# Fitting a nanobody to a CRISPR-associated ring nuclease

The target is a CRISPR-associated ring nuclease from Halococcus sp. PRR34, or possibly one domain of it. The site consists of a β-strand, the loop leading into it and a helix on either side. Every structure and binding outcome described here is a computational prediction, and none has been measured.

Target sequence: MVTGWVTNGTTTLEAIVNPINAACHKGFVPDRLYIIENPKVTDEVARAVDLATEIVDAYEGDELDIRITSIDSELDFDRLYAHTREAIEEVHEDDGEVAVDFTPGRKFMSALAFATGMRYDADHVYYFYLEDTPRGRLYPSIPRTKSRLYDFTEVL

Starting nanobody (VHH): EVQLQASGGGLVQPGGSLRLSCAASGINIRLFDMSWYRQAPGKQREVVATIKNSGKTDYQDSVEGRFTISRDMAKNTVYLQMNSLKPEDTAVYFCNAQLRGLDGVNYWGQGTQVTVSS

The predicted pose of the binder on its target:
Amino acid sequence: MVTGWVTNGTTTLEAIVNPINAACHKGFVPDRLYIIENPKVTDEVARAVDLATEIVDAYEGDELDIRITSIDSELDFDRLYAHTREAIEEVHEDDGEVAVDFTPGRKFMSALAFATGMRYDADHVYYFYLEDTPRGRLYPSIPRTKSRLYDFTEVL
Amino acid sequence: EVQLQASGGGLVQPGGSLRLSCAASGINIRLFDMSWYRQAPGKQREVVATIKNSGKTDYQDSVEGRFTISRDMAKNTVYLQMNSLKPEDTAVYFCNAQLRGLDGVNYWGQGTQVTVSS
């Protein structure tokens, strides 16, 4: 059974990877990662993919299958929407479970990911919350009382 | 602008070796499936070797054991080490970068000629 993770590329590495690590800790270990990138963030996405692969391996998951959507501009709203919608549809077509993570990205990216995740029935719609603003800190170096992974399919 | 610059071709005798290089700019090869293709005169272009973005490699049966694809992330460069070359390996070799994703992005480099002849 496929276990999919849908996220956005951003310059903030920890916003991409900390939600994945928190999900793995709770027993949701992805075997397929969908991430959208543009030229301004491509190197950060490459680093995030390396870390995500290491995280999944550390939780004894299967080899992470990395699927990239590359767009010329972060303002390509149609492609941002399609990235999340089509990833959900593809995982569900493969009889899988999919999580949409709207933690990383600009406010409009997060809003689109959230709305699309809810509209197209993602199995989980995650947001990784930090109580303070620790910069560059990777999970699990963040105290457990200072962070939480919220699943908006359960909250709403 | 994305560019894939292939080099390292030449004339070699049967049993010889060559190392092809594909230097990429405008992309980060870490995110791409990188492949070498070849096209012999009068034939269709065919895949020879692929290194997936995961690092996993796959080879055409006729070259497995003789050719090795590799990448150097620091140089953003993909290599094809070709050993035990045969006349049937004579072709123009092309570097390819492809995303595994929705509406896959696909880039081609200029070819480099490999000629294996007595």

Residues are numbered sequentially along each chain, without an antibody numbering scheme. Each candidate is made from the running best, initially the starting nanobody, and compared with it. All edits are in the binder, whose three binding loops are CDR1, CDR2 and CDR3.

## The target's strand

The binder's Asn53, in CDR2, hydrogen-bonds to the backbone of target Ile66. What does N53M do?

Result: The candidate is predicted to bind far worse and is set aside. It has no reliable placement on the target. Methionine lacks asparagine's amide, so the strand's backbone probably loses a polar partner.

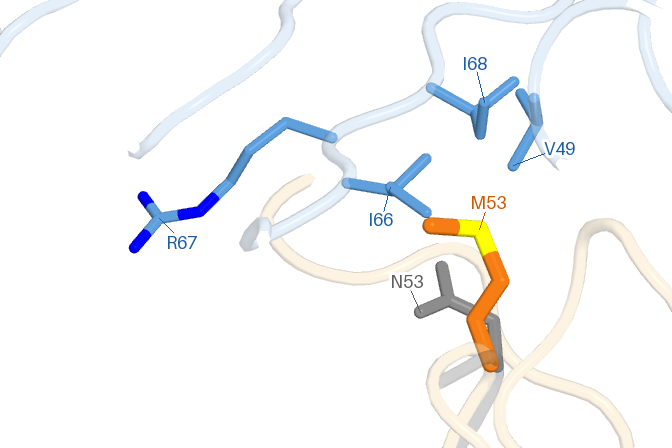
N53M is overlaid on the earlier pose near target Ile66 and Arg67, with the old side chain gray, the new one orange and target residues blue. Each close-up shows one of several predicted models, with close polar atoms joined by dashes; some don't hold up in repeat predictions, and the text doesn't count them.

In CDR3, Arg100 forms a salt bridge with target Asp65, lies near the like-charged target Arg67 and shares a backbone-to-backbone hydrogen bond with target Ile68. How does R100A fare?

Result: Predicted affinity is far lower, and Arg100 stays. The pose becomes uncertain. Alanine could still make the backbone bond, which suggests that the arginine side chain and its salt bridge are worth more than any repulsion costs.

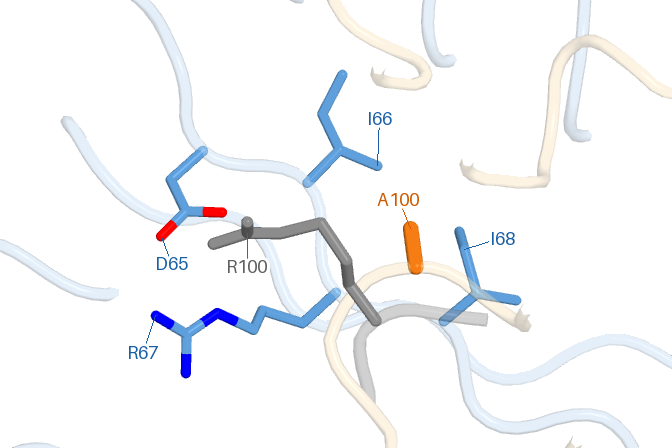
R100A is overlaid on the earlier pose beside target Asp65, Arg67 and Ile68.

## The margins of the interface

Asn28 in CDR1 hydrogen-bonds to target Asp43. What follows from N28H?

Result: The candidate ranks about the same, so the edit is not kept. Histidine gives up the hydrogen bond and rests against target Ala46, apparently an even trade.

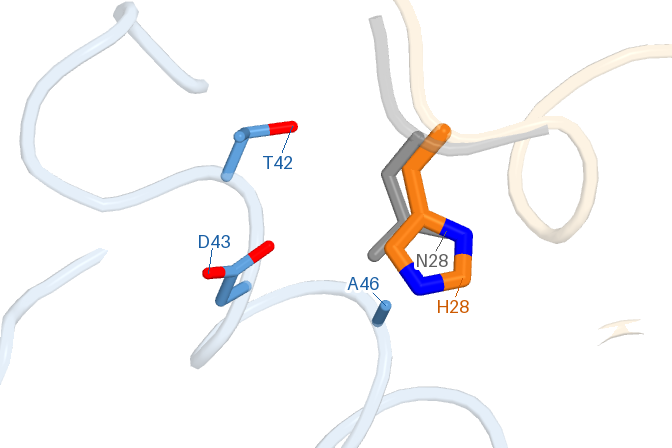
N28H is shown with target Thr42, Asp43 and Ala46.

Gly104 in CDR3 has no lasting contact with the target. What does G104T change?

Result: This candidate is predicted to bind far better and becomes the running best. Thr104 makes no consistent contact either, but the binder's Leu102 gains packing against target Ala82. Threonine restricts the backbone more than glycine does and may steady the loop in a useful shape.

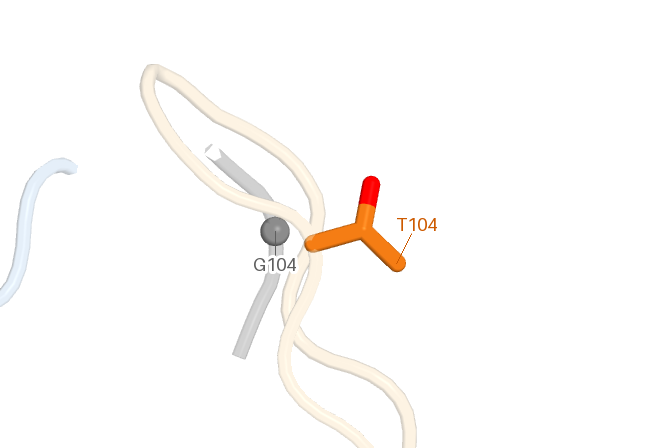
G104T is shown with no target residue close enough to draw.

## Packing between the strand and the helices

Leu31 in CDR1 sits on a hydrophobic patch formed by target Val45, Ala46, Val49 and Ile68. What happens with L31S?

Result: It ranks far lower, and leucine is retained. No dependable pose emerges. Small, polar serine cannot cover the patch as leucine does, and in this design nothing seems to make up the loss.

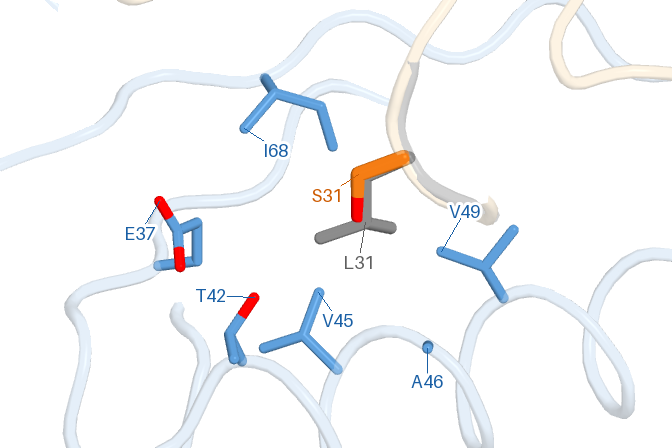
L31S is overlaid on the earlier pose among target Val45, Ala46, Val49 and Ile68.

Leu102 in CDR3 lies against target Thr69, Ala82 and Glu86. How does L102Y compare?

Result: Predicted affinity is much lower, so the edit is dropped. Tyrosine still meets Ala82 and Glu86 but loses Thr69, while binder Leu99 and Arg100 gain packing with target Ser70 and Arg67, respectively. The large, flat ring probably fits between strand and helix less well than leucine.

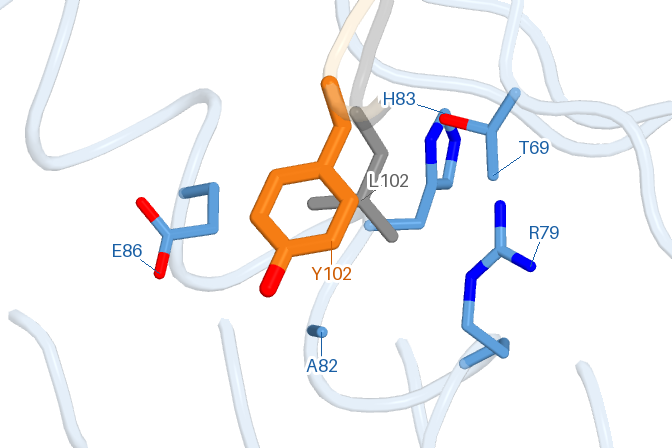
L102Y appears with target Thr69, Ala82 and Glu86.

The binder's Leu31 still touches target Val45, Ala46, Val49 and Ile68. What about L31Y?

Result: The candidate ranks higher and takes over as the running best. Tyr31 lies more toward the strand, on target Val49, Ile66 and Ile68. Binder Arg30 trades its packing against target Ala46 and Asp50 for contact with Ile66 and a hydrogen bond to the Leu64 backbone. Binder Asn53 gains a bond to target Asp65, while binder Asn28 loses its bond to target Asp43. The benefit may come as much from this rearrangement as from the ring itself.

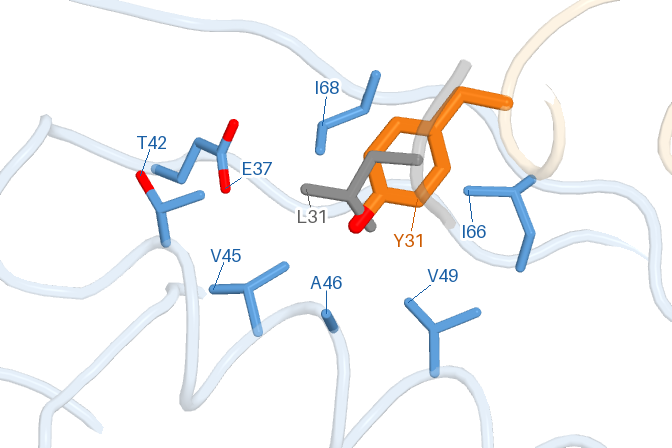
L31Y is shown with target Ala46, Val49, Ile66 and Ile68.

Binder Asn28 now grazes target Ala46, binder Tyr31 covers target Val49, Ile66 and Ile68, and Ser54 in CDR2 rests on target Glu63 and Asp65. What do N28I, Y31L and S54N do together?

Result: The combination is predicted to bind far worse and is discarded. Ile28 touches target Thr42 and Asp43, and Leu31 returns to target Val45, Ala46 and Ile68. Asn54 meets target Glu63 and bonds to the Leu64 backbone. Binder Arg30 swings back to target Ala46 and a salt bridge with Asp50, leaving Thr53, Leu64 and Ile66. That reversal may be the cost, though no single edit can be blamed.

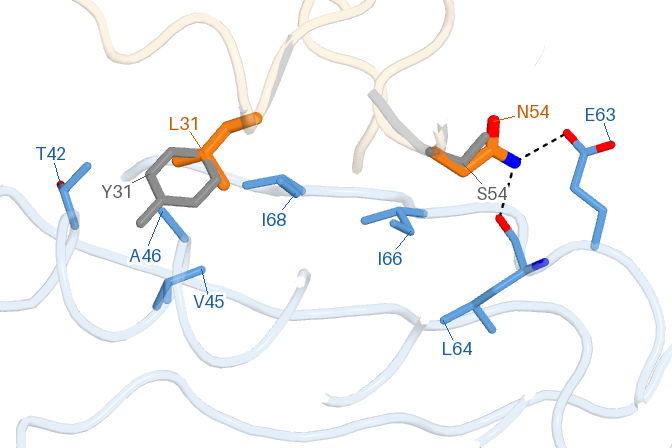
Y31L and S54N are shown near target Ala46, Glu63, Leu64 and Ile68, with the old binder overlaid on the new pose.

## Charged contacts and their neighbours

Asp103 in CDR3 forms a salt bridge with target Arg79. What is the effect of D103R?

Result: Predicted affinity falls steeply, and the running best stands. The binder cannot be placed with confidence. The edit puts a positive charge beside Arg79, probably turning attraction into repulsion.

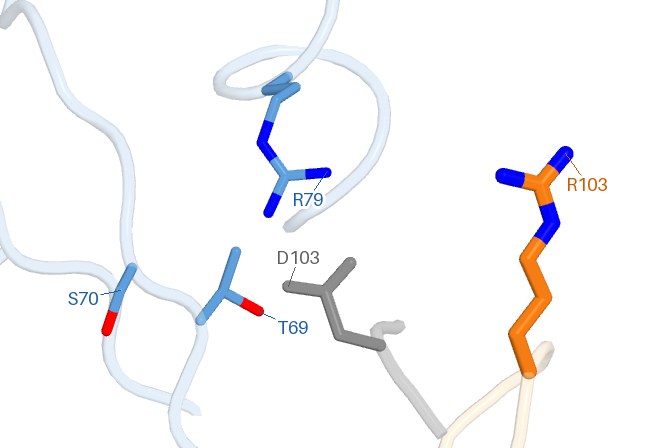
D103R is overlaid on the earlier pose near target Thr69, Ser70 and Arg79.

How does D103S fare, with a small neutral residue replacing the aspartate paired with target Arg79?

Result: It too ranks far lower, so Asp103 remains. Again there is no trustworthy pose. Since serine adds neither bulk nor positive charge, loss of the salt bridge is the simplest explanation for both outcomes.

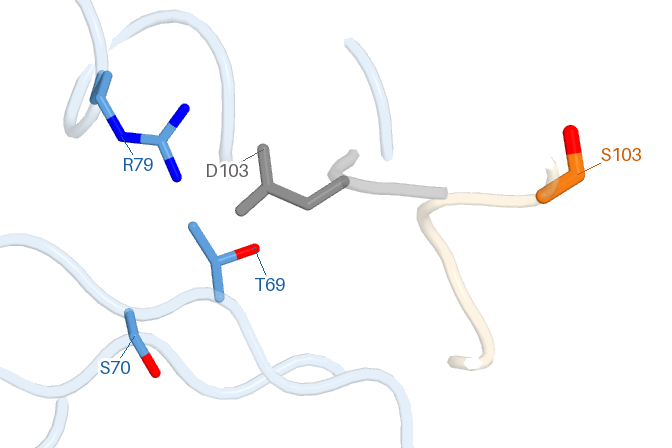
D103S is overlaid on the earlier pose near target Thr69, Ser70 and Arg79.

Binder Tyr31 contacts target Val49, Ile66 and Ile68, binder Ser54 contacts target Glu63 and Asp65, and Gly101 in CDR3 just brushes target Arg67. What comes of combining Y31F, S54L and G101D?

Result: The candidate is predicted to bind much worse, and none of its edits is kept. Its placement is too uncertain for contacts to explain why. Removing a hydroxyl, putting leucine beside two acidic residues or replacing a flexible glycine could each contribute.

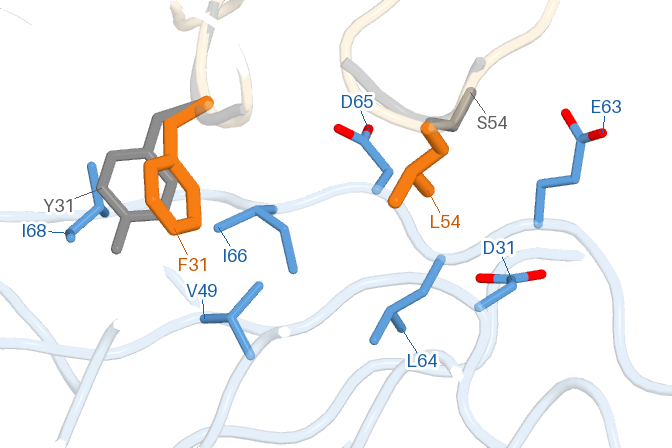
Y31F and S54L are overlaid on the earlier pose with target Val49, Glu63, Asp65, Ile66 and Ile68.

Arg30 in CDR1 lies along target Val49 and Ile66 and hydrogen-bonds to target Thr53 and the Leu64 backbone. What does R30Q do?

Result: Predicted affinity is far lower, and arginine stays. The model finds no convincing pose. Glutamine can form hydrogen bonds, but it is shorter and uncharged and probably cannot span the same partners.

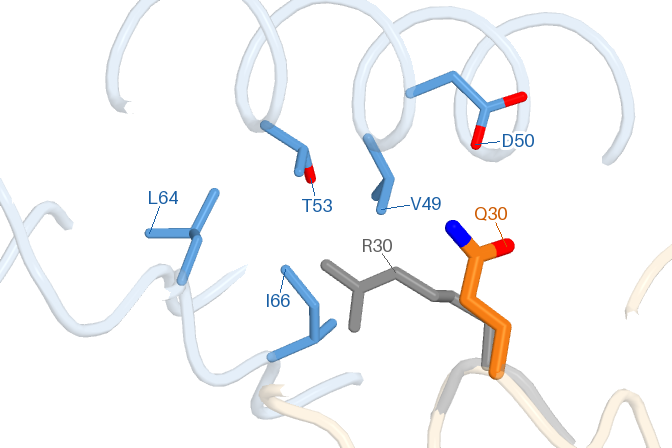
R30Q is overlaid on the earlier pose with target Val49, Thr53, Leu64 and Ile66.

## The surface around target Val49 and Ile68

With the binder's Tyr31 on target Val49, Ile66 and Ile68, how does Y31I compare?

Result: It ranks far lower and is not carried forward. Ile31 touches target Ala46 and Ile68. Binder Arg30 leaves target Leu64 and Ile66 for Ala46 and Asp50, and binder Asn53 loses its bond to target Asp65. Hydrophobicity alone seems insufficient here, perhaps because β-branched isoleucine favors a different seating of the neighbouring residues.

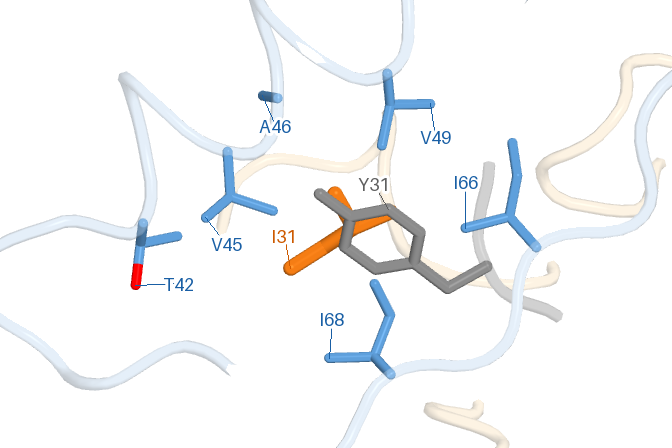
Y31I appears with target Ala46, Val49, Ile66 and Ile68.

Leu99 in CDR3 makes only glancing contact with target Ile68. What happens with L99G?

Result: The candidate is predicted to bind far worse, so Leu99 is retained. No reliable pose remains, which so light a contact hardly explains. Leucine may support the shape of CDR3, whereas glycine would loosen it.

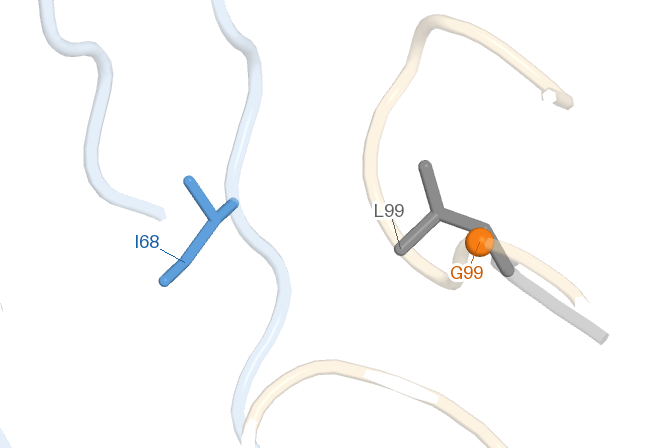
L99G is shown beside target Ile68.

Binder Asn28 skims target Ala46, binder Tyr31 sits on target Val49, Ile66 and Ile68, and binder Ser54 meets target Glu63 and Asp65. What do N28H, Y31S and S54A do together?

Result: Predicted affinity is higher, and all three edits enter the running best. His28 rests on target Ala46 and Asp50 and hydrogen-bonds to the latter. Ser31 only brushes tyrosine's former partners, and Ala54 keeps serine's. Binder Arg30 loses target Val49 but gains a salt bridge with Glu63. Target Ile68 gains packing from binder Leu99 and a backbone bond with binder Arg100.

Earlier, N28H alone made little difference and serine in place of Leu31 ranked far lower, so context appears to matter. A small residue at 31 may let the binder settle closer when its neighbours supply the grip, but the credit cannot be divided among the edits.

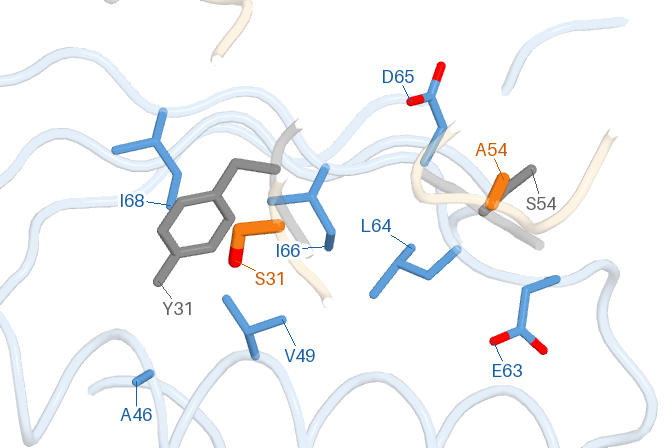
Y31S and S54A are shown with target Val49, Glu63, Asp65, Ile66 and Ile68.

## Across the three binding loops

Ile29 in CDR1 has no persistent contact with the target. What is the effect of I29F?

Result: The candidate ranks higher and becomes the running best. Phe29 has no regular target partner either. However, binder His28 gains a hydrogen bond to the backbone of target Ala46 and packing with Val49, and binder Arg30 now also leans on target Thr53. The ring may brace CDR1 from within.

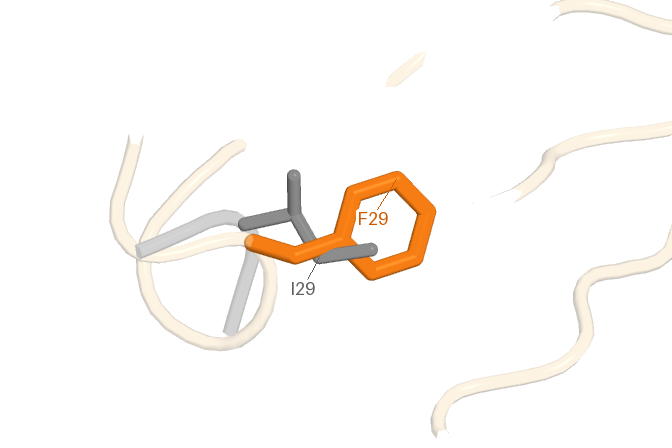
I29F is shown with no target residue near enough to draw.

The binder's Asn53 touches target Ile66 and hydrogen-bonds both to its backbone and to target Asp65. How does N53Y fare?

Result: It is predicted to bind far worse, and asparagine stays. The pose is unresolved, as it was with methionine. Both replacements are larger and lack the amide, suggesting that this spot needs a compact hydrogen-bonding group.

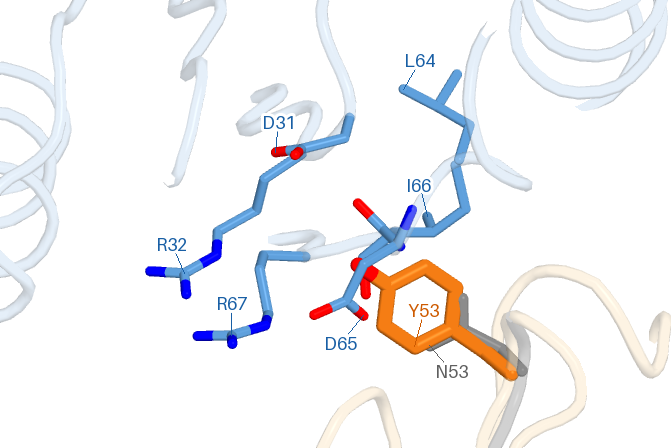
N53Y is overlaid on the earlier pose near target Asp65, Ile66 and Arg67.

In CDR3, Leu99 touches target Ile68 and Asp103 pairs with target Arg79. Binder Leu102 makes a backbone hydrogen bond to target Thr69 and nestles among target Thr69, Arg79, Ala82, His83 and Glu86. What follows from L99Y, L102Q and D103Y?

Result: Predicted affinity is far lower, leaving the running best unchanged. The candidate has no credible placement. Altering two aliphatic contacts while removing the salt bridge probably undoes much of CDR3's hold, though the individual effects cannot be separated.

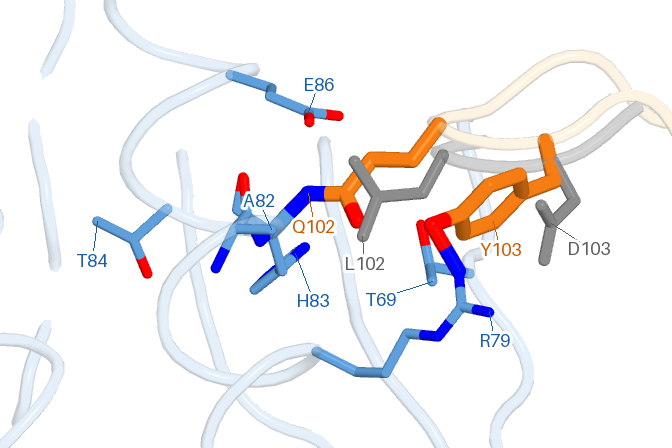
L102Q and D103Y appear with target Thr69, Arg79, Ala82, His83 and Glu86.

## The whole interface

The best design overall carries N28H, I29F, L31S, S54A and G104T. It is predicted to bind far better than the starting nanobody, and its interface is modelled with confidence.

Its sequence: EVQLQASGGGLVQPGGSLRLSCAASGIHFRSFDMSWYRQAPGKQREVVATIKNAGKTDYQDSVEGRFTISRDMAKNTVYLQMNSLKPEDTAVYFCNAQLRGLDTVNYWGQGTQVTVSS

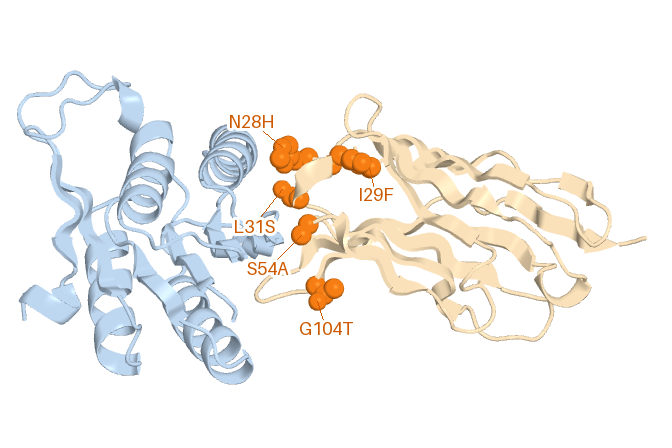
The whole complex is shown with the target pale blue, the binder pale orange and side chains that differ from the start as orange spheres.

What does this target want from a binder?

Along the target's strand and the loop before it, the predictions favor well-placed polar groups. Binder Asn53 offers a compact amide to target Asp65 and the Ile66 backbone, binder Arg100 pairs with target Asp65, and the long binder Arg30 reaches target Glu63, Leu64 and the neighbouring helix at Thr53. In CDR3 they also favor leucine at 99 beside target Ile68, leucine at 102 between strand and helix, and a negative charge at 103 facing target Arg79.

Binder Phe29 and Thr104 appear to help indirectly by shaping their loops. Position 31 depends on its surroundings: tyrosine is favored as a single edit, and serine only in the company of binder His28 and Ala54. The predictions argue against bulky replacements at 53, tyrosine at 102, isoleucine at 31, glycine at 99, and removing the charge at 30, 100 or 103.